Interviewer: The target is acyl carrier protein (ACP) from Mycoplasmopsis.

Target sequence: MNTREIIIKKLQNLTKVKFNEDSLLEDLKIDSLDLAELIIEAEQAFEISIDDNKLNDVKTVKDVILLIENSN

Starting antibody Fv, numbered sequentially along each chain: VH: QVQLVQSGAEVKKPGASVKVSCKASGYTFTDYAIHWVRQAPGQGLEWMGYIFPRWDLIKYHQNFKDRVTMTRDTSISTAYMELSRLRSDDTAVYYCARDDWVNGRDAGMAYWGQGTTVTVSS VL: DIVMSQSPSSLSASVGDRVTITCKSSQSIYKSNYGYNLLAWYQQKPGKSPKLLIYWASTRFSGVPDRFSGSGSGTDFTLTISSLQPEDFATYYCQQYLSDSTFGQGTKLEIK

Designer: All structures and shifts in binding here are computed predictions, unconfirmed by measurement.

Interviewer: Is a variant with heavy-chain F52M and R105N expected to keep, gain or lose binding?

Designer: It is likely to lose binding. Heavy-chain Phe52, in CDR-H2, rests against the target's Leu33, Ala36 and Ile40, while heavy-chain Arg105 has no stable contact. Losing the ring is the likelier cause, but the changes come together and the variant cannot be reliably placed.

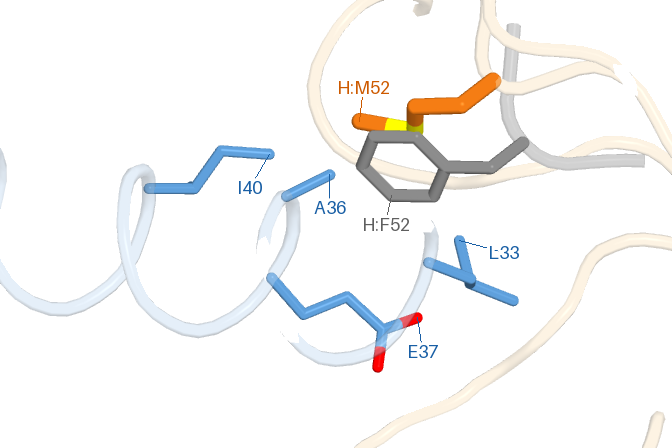
Heavy-chain F52M beside target Leu33, Ala36, Glu37 and Ile40, with the old side chain gray, the new one orange and target residues blue. Only one of the repeated predictions is pictured each time, with dashes for its possible hydrogen bonds; some don't hold up in repeat predictions, and the text doesn't count them.

Interviewer: Does heavy-chain F52R alone do anything to binding?

Designer: Yes, it greatly weakens predicted binding, so the starting sequence remains the working design. No dependable pose emerges, but I infer that this nonpolar patch of target helix suits phenylalanine and resists burying a charge.

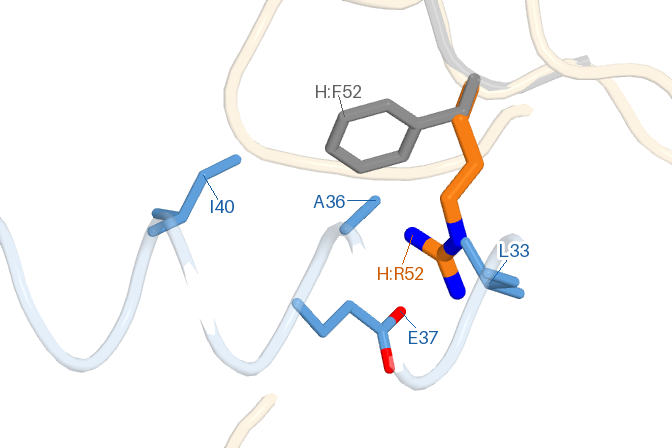
Heavy-chain F52R laid onto the earlier pose, near target Leu33, Ala36, Glu37 and Ile40.

Interviewer: What happens to binding with heavy-chain D106R?

Designer: Predicted binding increases greatly, and the change enters the working design. The aspartate, in CDR-H3, has no steady partner, whereas arginine lies against target Leu33 and forms a salt bridge with Asp34. Reversing the charge plausibly suits this acidic surface.

The pose also shifts. Heavy-chain Tyr50 gains a hydrogen bond to the target's Leu33 backbone, and light-chain Tyr34 gains one to target Glu37. Heavy-chain Asp99 no longer sits near that glutamate's like charge, though heavy-chain Arg54 loses its bond to the target's Ile50 backbone.

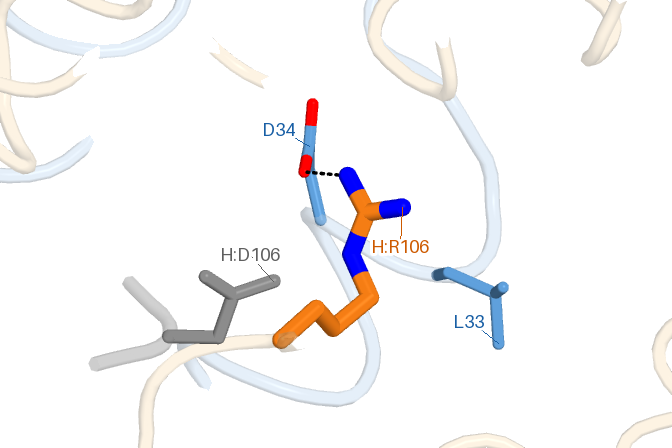
Heavy-chain D106R with target Leu33 and Asp34.

Interviewer: Do heavy-chain D100Q and W101R, with light-chain N33G, reduce affinity?

Designer: Yes, predicted affinity falls sharply. Heavy-chain Trp101 lies against target Glu37 and Ile40; arginine makes a salt bridge to the former but leaves the latter. Light-chain Asn33 rests on target Asn13, which glycine only grazes. Both newly gained tyrosine hydrogen bonds disappear, so the added salt bridge apparently cannot offset the losses.

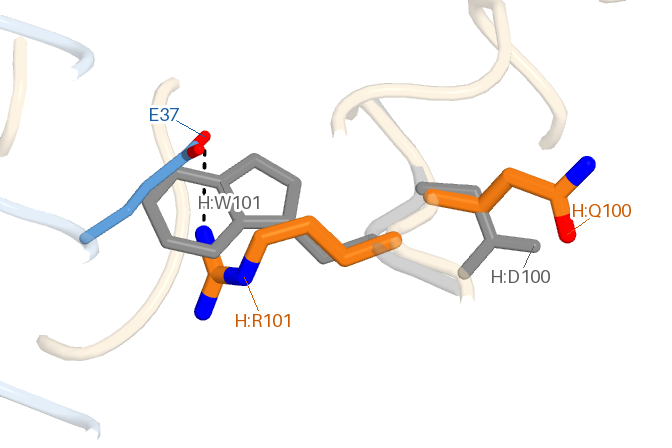
Heavy-chain W101R and D100Q near target Glu37, with the old binder laid onto the new pose.

Interviewer: Do heavy-chain R105K and light-chain K31V make it bind better?

Designer: No, it is predicted to bind worse. Heavy-chain position 105 only brushes the target with either residue. Light-chain Lys31, however, has a salt bridge to target Asp34 that valine cannot make. That loss may explain the result, along with the same two tyrosine bonds breaking.

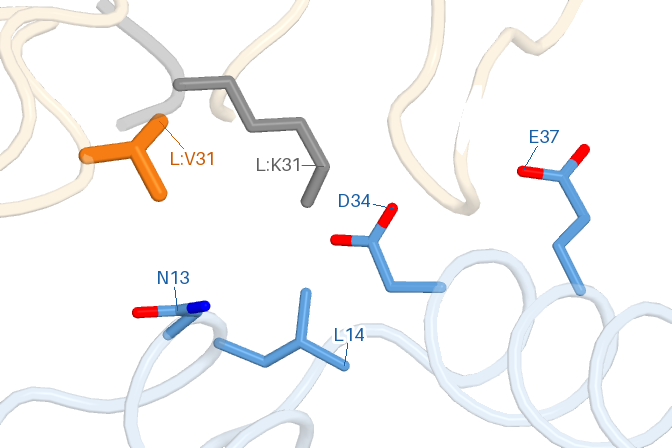
Light-chain K31V with target Asn13, Leu14, Asp34 and Glu37.

Interviewer: Should I expect heavy-chain R54K, L57H and R106Y to keep, gain or lose binding?

Designer: Expect a large loss. In the working design, heavy-chain Arg54 pairs with target Glu43 and Asp52, heavy-chain Leu57 meets target Ser32 and Leu55, and heavy-chain Arg106 pairs with target Asp34. Tyrosine cannot keep that last salt bridge, but with three changes and no trustworthy pose, the cause stays open.

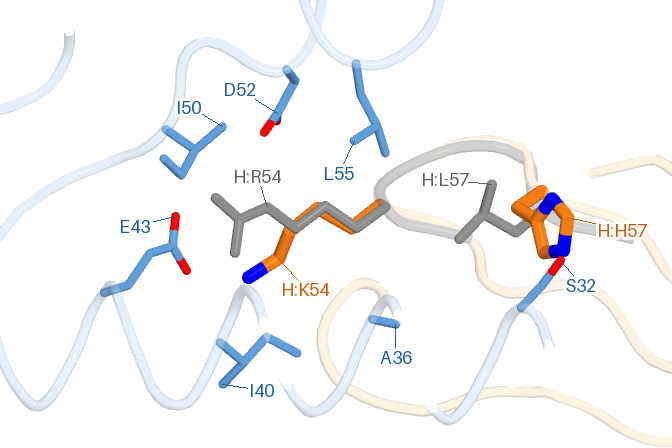
Heavy-chain R54K and L57H laid onto the earlier pose, near target Ser32, Glu43, Asp52 and Leu55.

Interviewer: Does heavy-chain L57R by itself affect binding at all?

Designer: Yes, it severely weakens modelled binding. Leucine sits against target Ser32 and Leu55, while arginine merely skims them and their neighbours, finding no salt bridge. Even on an acidic target, a positive charge seems a poor trade for compact packing here.

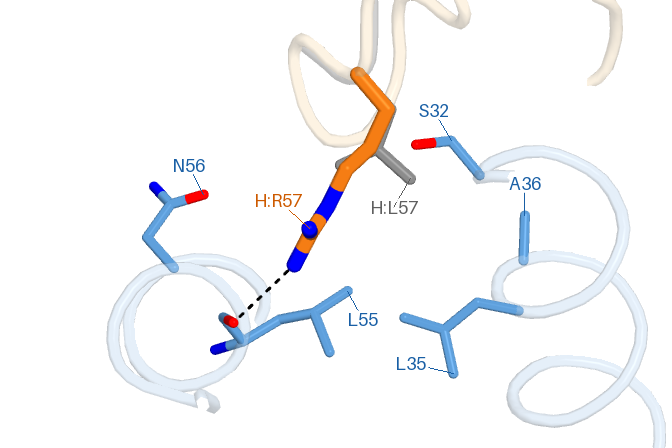
Heavy-chain L57R with target Ser32, Leu35, Ala36, Leu55 and Asn56.

Interviewer: Suppose the step is heavy-chain A33F and W101L, plus light-chain N33S. What happens?

Designer: Computed binding decreases steeply. The serine keeps contact with target Asn13, while the leucine loses tryptophan's contacts. Heavy-chain Phe33 touches target Leu33 as alanine does, but heavy-chain Phe52 loses target Leu33 and Ala36, and heavy-chain Tyr50 loses its backbone bond. The larger ring may crowd its neighbours, though this step does not isolate it.

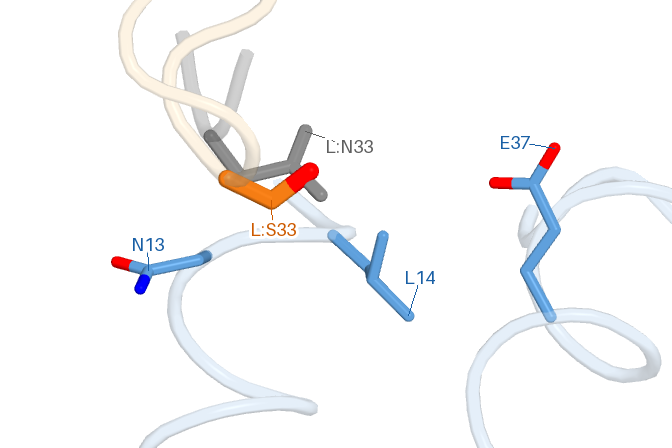
Light-chain N33S with target Asn13, Leu14 and Glu37.

Interviewer: Do heavy-chain R105N and R106K, with light-chain Y34W, lower affinity?

Designer: Yes, they are predicted to lower it. The pose shifts, and heavy-chain Lys106 keeps the salt bridge to target Asp34 without arginine's packing against Leu33. Light-chain Trp34 meets target Asn13 and Leu14, giving up tyrosine's bond to Glu37, and heavy-chain Asn105 has no lasting contact. Keeping the salt bridge appears insufficient.

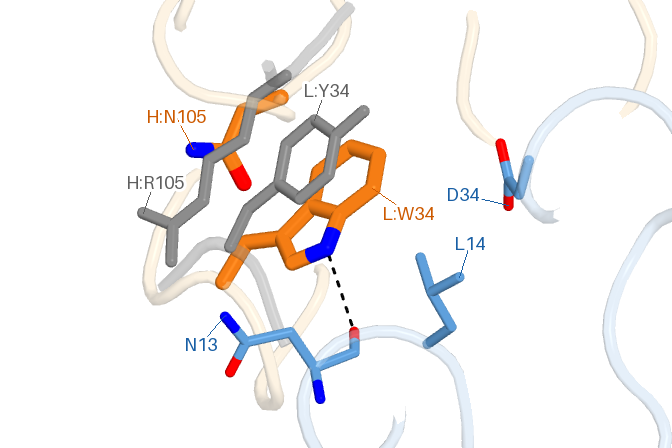
Light-chain Y34W and heavy-chain R105N near target Asn13, Leu14 and Asp34, with the old binder laid onto the new pose.

Interviewer: Is binding better with heavy-chain F52Y and R54I?

Designer: No, it is predicted to be far worse. Tyrosine brings a hydroxyl to the nonpolar patch, and isoleucine cannot replace arginine's salt bridges to target Glu43 and Asp52. Either could hurt, and the pose is too uncertain to say more.

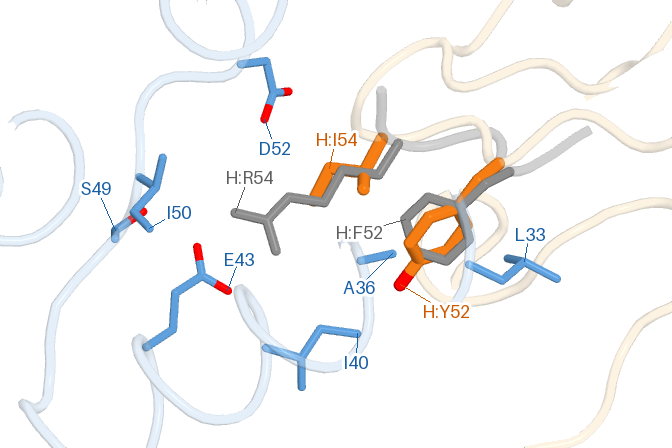
Heavy-chain F52Y and R54I with target Leu33, Ala36, Ile40, Glu43 and Asp52.

Interviewer: Would heavy-chain D100Q and A110G, with light-chain T59N, keep, gain or lose binding?

Designer: They are likely to gain binding, and all three join heavy-chain D106R in the working design. None of these positions steadily touches the target before or after, so direct contacts do not explain it. Heavy-chain Trp55 adds packing against target Ile50; a subtle loop adjustment or one fewer negative charge might contribute.

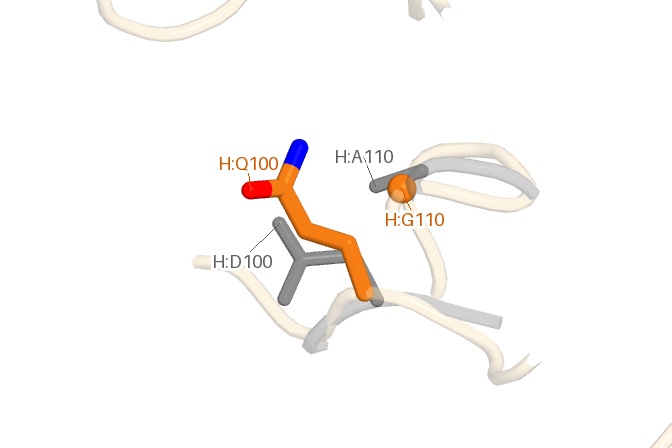
Heavy-chain D100Q and A110G, with no target residue close enough to draw.

Interviewer: Do heavy-chain L57Q and G104R do anything to binding?

Designer: Yes, they greatly weaken it in the prediction. Where glycine hardly reaches the target, arginine gains a salt bridge to target Glu41 and a hydrogen bond to Gln44. But glutamine loosens leucine's contact with target Ser32, heavy-chain Ala33 leaves target Leu33, and heavy-chain Tyr50 loses bonds to target Asp31 and Leu33. The region around target Leu33 seems to matter more than the new contacts.

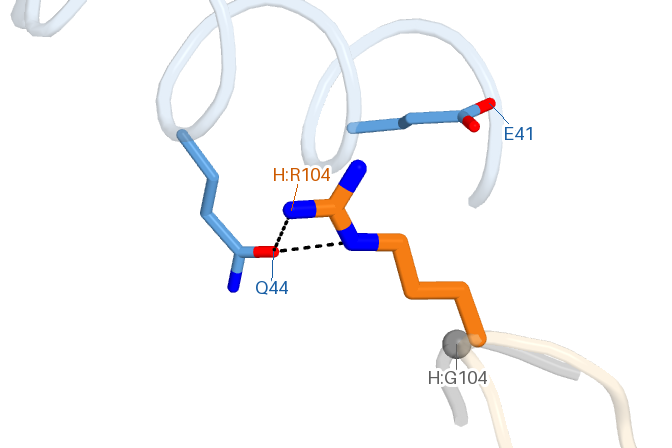
Heavy-chain G104R with target Glu41 and Gln44.

Interviewer: What happens on introducing heavy-chain W55F and R106Y with light-chain D100G?

Designer: Expected binding drops a long way. Phenylalanine lacks tryptophan's hydrogen bond to target Asp52 and its reach to Ile50. Tyrosine still meets target Leu33 but forfeits arginine's salt bridges, which by now involve both Asp34 and Glu37. The glycine just brushes target Asp31. The lost polar contacts are plausible causes.

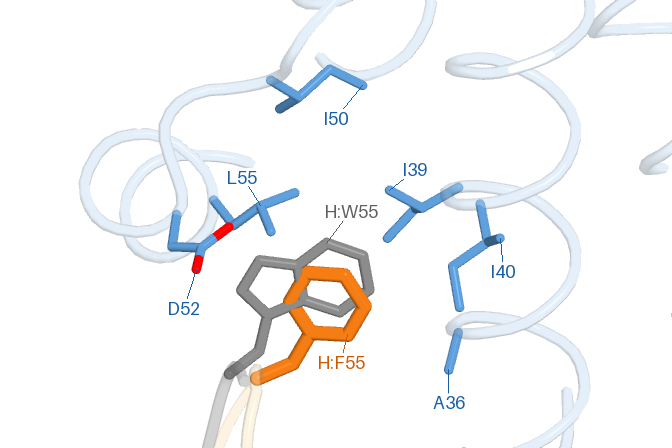
Heavy-chain W55F with target Ala36, Ile39, Ile40, Ile50, Asp52 and Leu55.

Interviewer: Is affinity reduced by heavy-chain R54H and W55F with light-chain N33V?

Designer: Yes, predicted affinity is much reduced, and no reliable pose remains. Mostly neutral histidine is probably a poor substitute for arginine beside target Glu43 and Asp52, and phenylalanine removes another bond to that aspartate. Replacing light-chain Asn33, which touches target Asn13, could also contribute.

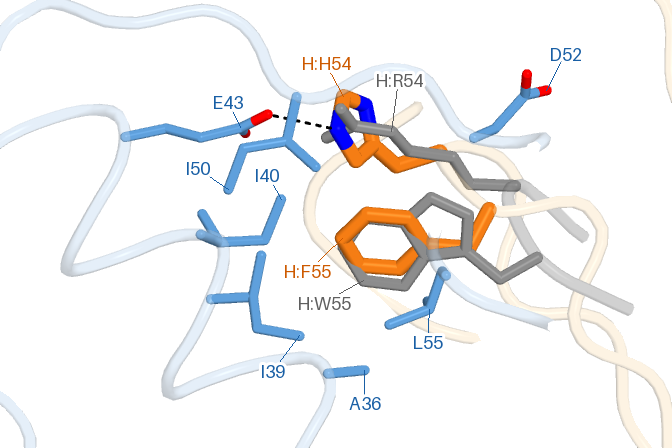
Heavy-chain W55F and R54H with target Ile39, Ile40, Glu43, Ile50 and Asp52.

Interviewer: Do heavy-chain W101L and light-chain Y36K improve binding?

Designer: Yes, predicted binding goes up, and both enter the working design. Leucine gives up tryptophan's packing against target Glu37 and Ile40, and light-chain position 36 has no steady contact either way. Light-chain Ser99 gains packing against target Asp31, but the contacts explain little. The tryptophan appears dispensable here, hinting that the earlier loss with W101L reflects its companion changes or background.

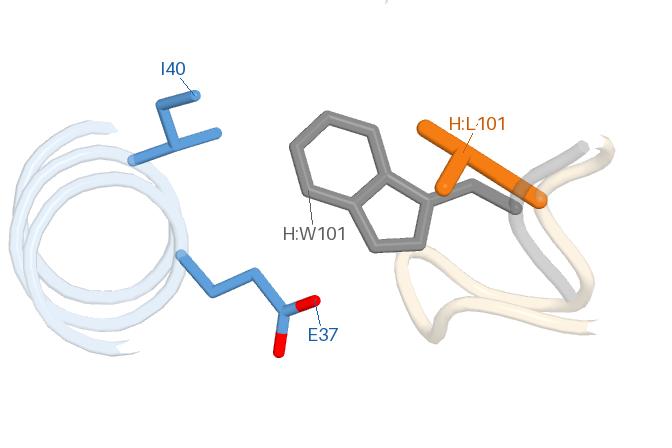
Heavy-chain W101L with target Glu37 and Ile40.

Interviewer: Are heavy-chain Y50W and light-chain S99R expected to keep, gain or lose binding?

Designer: They are likely to lose a great deal, so the working design stands. Heavy-chain Tyr50 hydrogen-bonds to target Asp31 and the backbone of Ser32 and Leu33; tryptophan retains only packing against Leu33. Light-chain Arg99 touches target Asp31 but loses serine's hydrogen bond without forming a salt bridge. The bulkier pair seems to disrupt a closely fitted polar network.

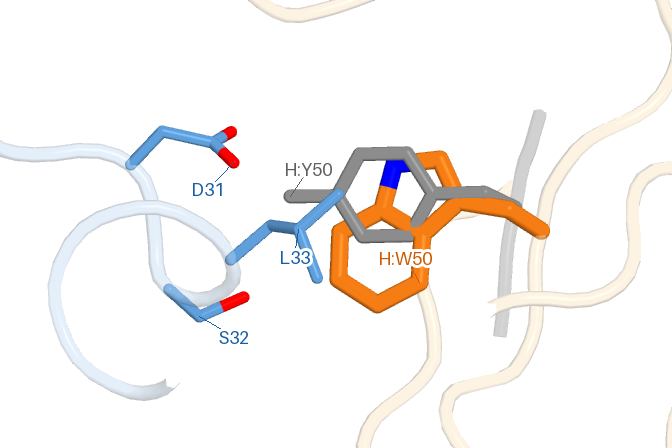
Heavy-chain Y50W with target Asp31, Ser32 and Leu33.

Interviewer: Which design comes out best overall?

Designer: The one carrying heavy-chain D100Q, W101L, D106R and A110G with light-chain Y36K and T59N. It is predicted to bind far better than the start, with a confidently modelled interface.

Its sequence: VH: QVQLVQSGAEVKKPGASVKVSCKASGYTFTDYAIHWVRQAPGQGLEWMGYIFPRWDLIKYHQNFKDRVTMTRDTSISTAYMELSRLRSDDTAVYYCARDQLVNGRRAGMGYWGQGTTVTVSS VL: DIVMSQSPSSLSASVGDRVTITCKSSQSIYKSNYGKNLLAWYQQKPGKSPKLLIYWASNRFSGVPDRFSGSGSGTDFTLTISSLQPEDFATYYCQQYLSDSTFGQGTKLEIK

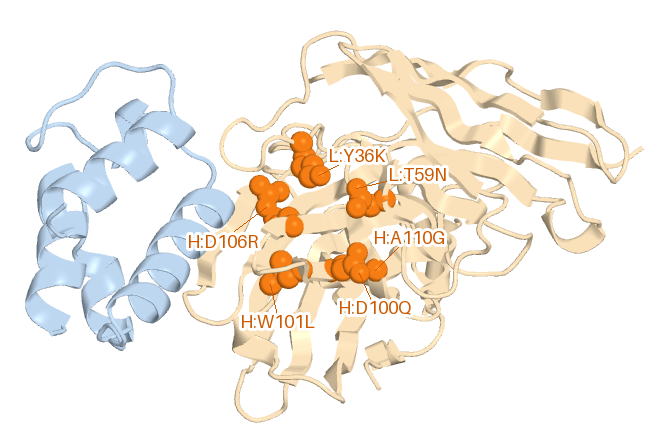
The whole final complex, with the target pale blue, the binder pale orange and side chains that differ from the start as orange spheres.

Interviewer: What does this target want from a binder?

Designer: The predictions favor nonpolar packing bordered by well-placed positive charges. Heavy-chain Phe52 covers target Leu33, Ala36 and Ile40, and heavy-chain Trp55 extends that cover while bonding to target Asp52. Beside them, the heavy chain does best with a small Ala33 and a nonpolar Leu57.

Among the charges, heavy-chain Arg106 has the clearest support, lying against target Leu33 and pairing with Asp34 and Glu37. Heavy-chain Arg54 pairs with target Glu43 and Asp52, light-chain Lys31 with target Asp34, and heavy-chain Lys59, never varied, with target Asp31. Hydrogen bonds from heavy-chain Tyr50 and light-chain Tyr34 and Ser99 complete the interface.

The predictions argue most directly against arginine at heavy-chain positions 52 and 57. Less certainly, since those changes come in groups, they disfavor removing the salt bridges, shrinking heavy-chain Trp55, or enlarging heavy-chain Ala33 and Tyr50 beside target Leu33.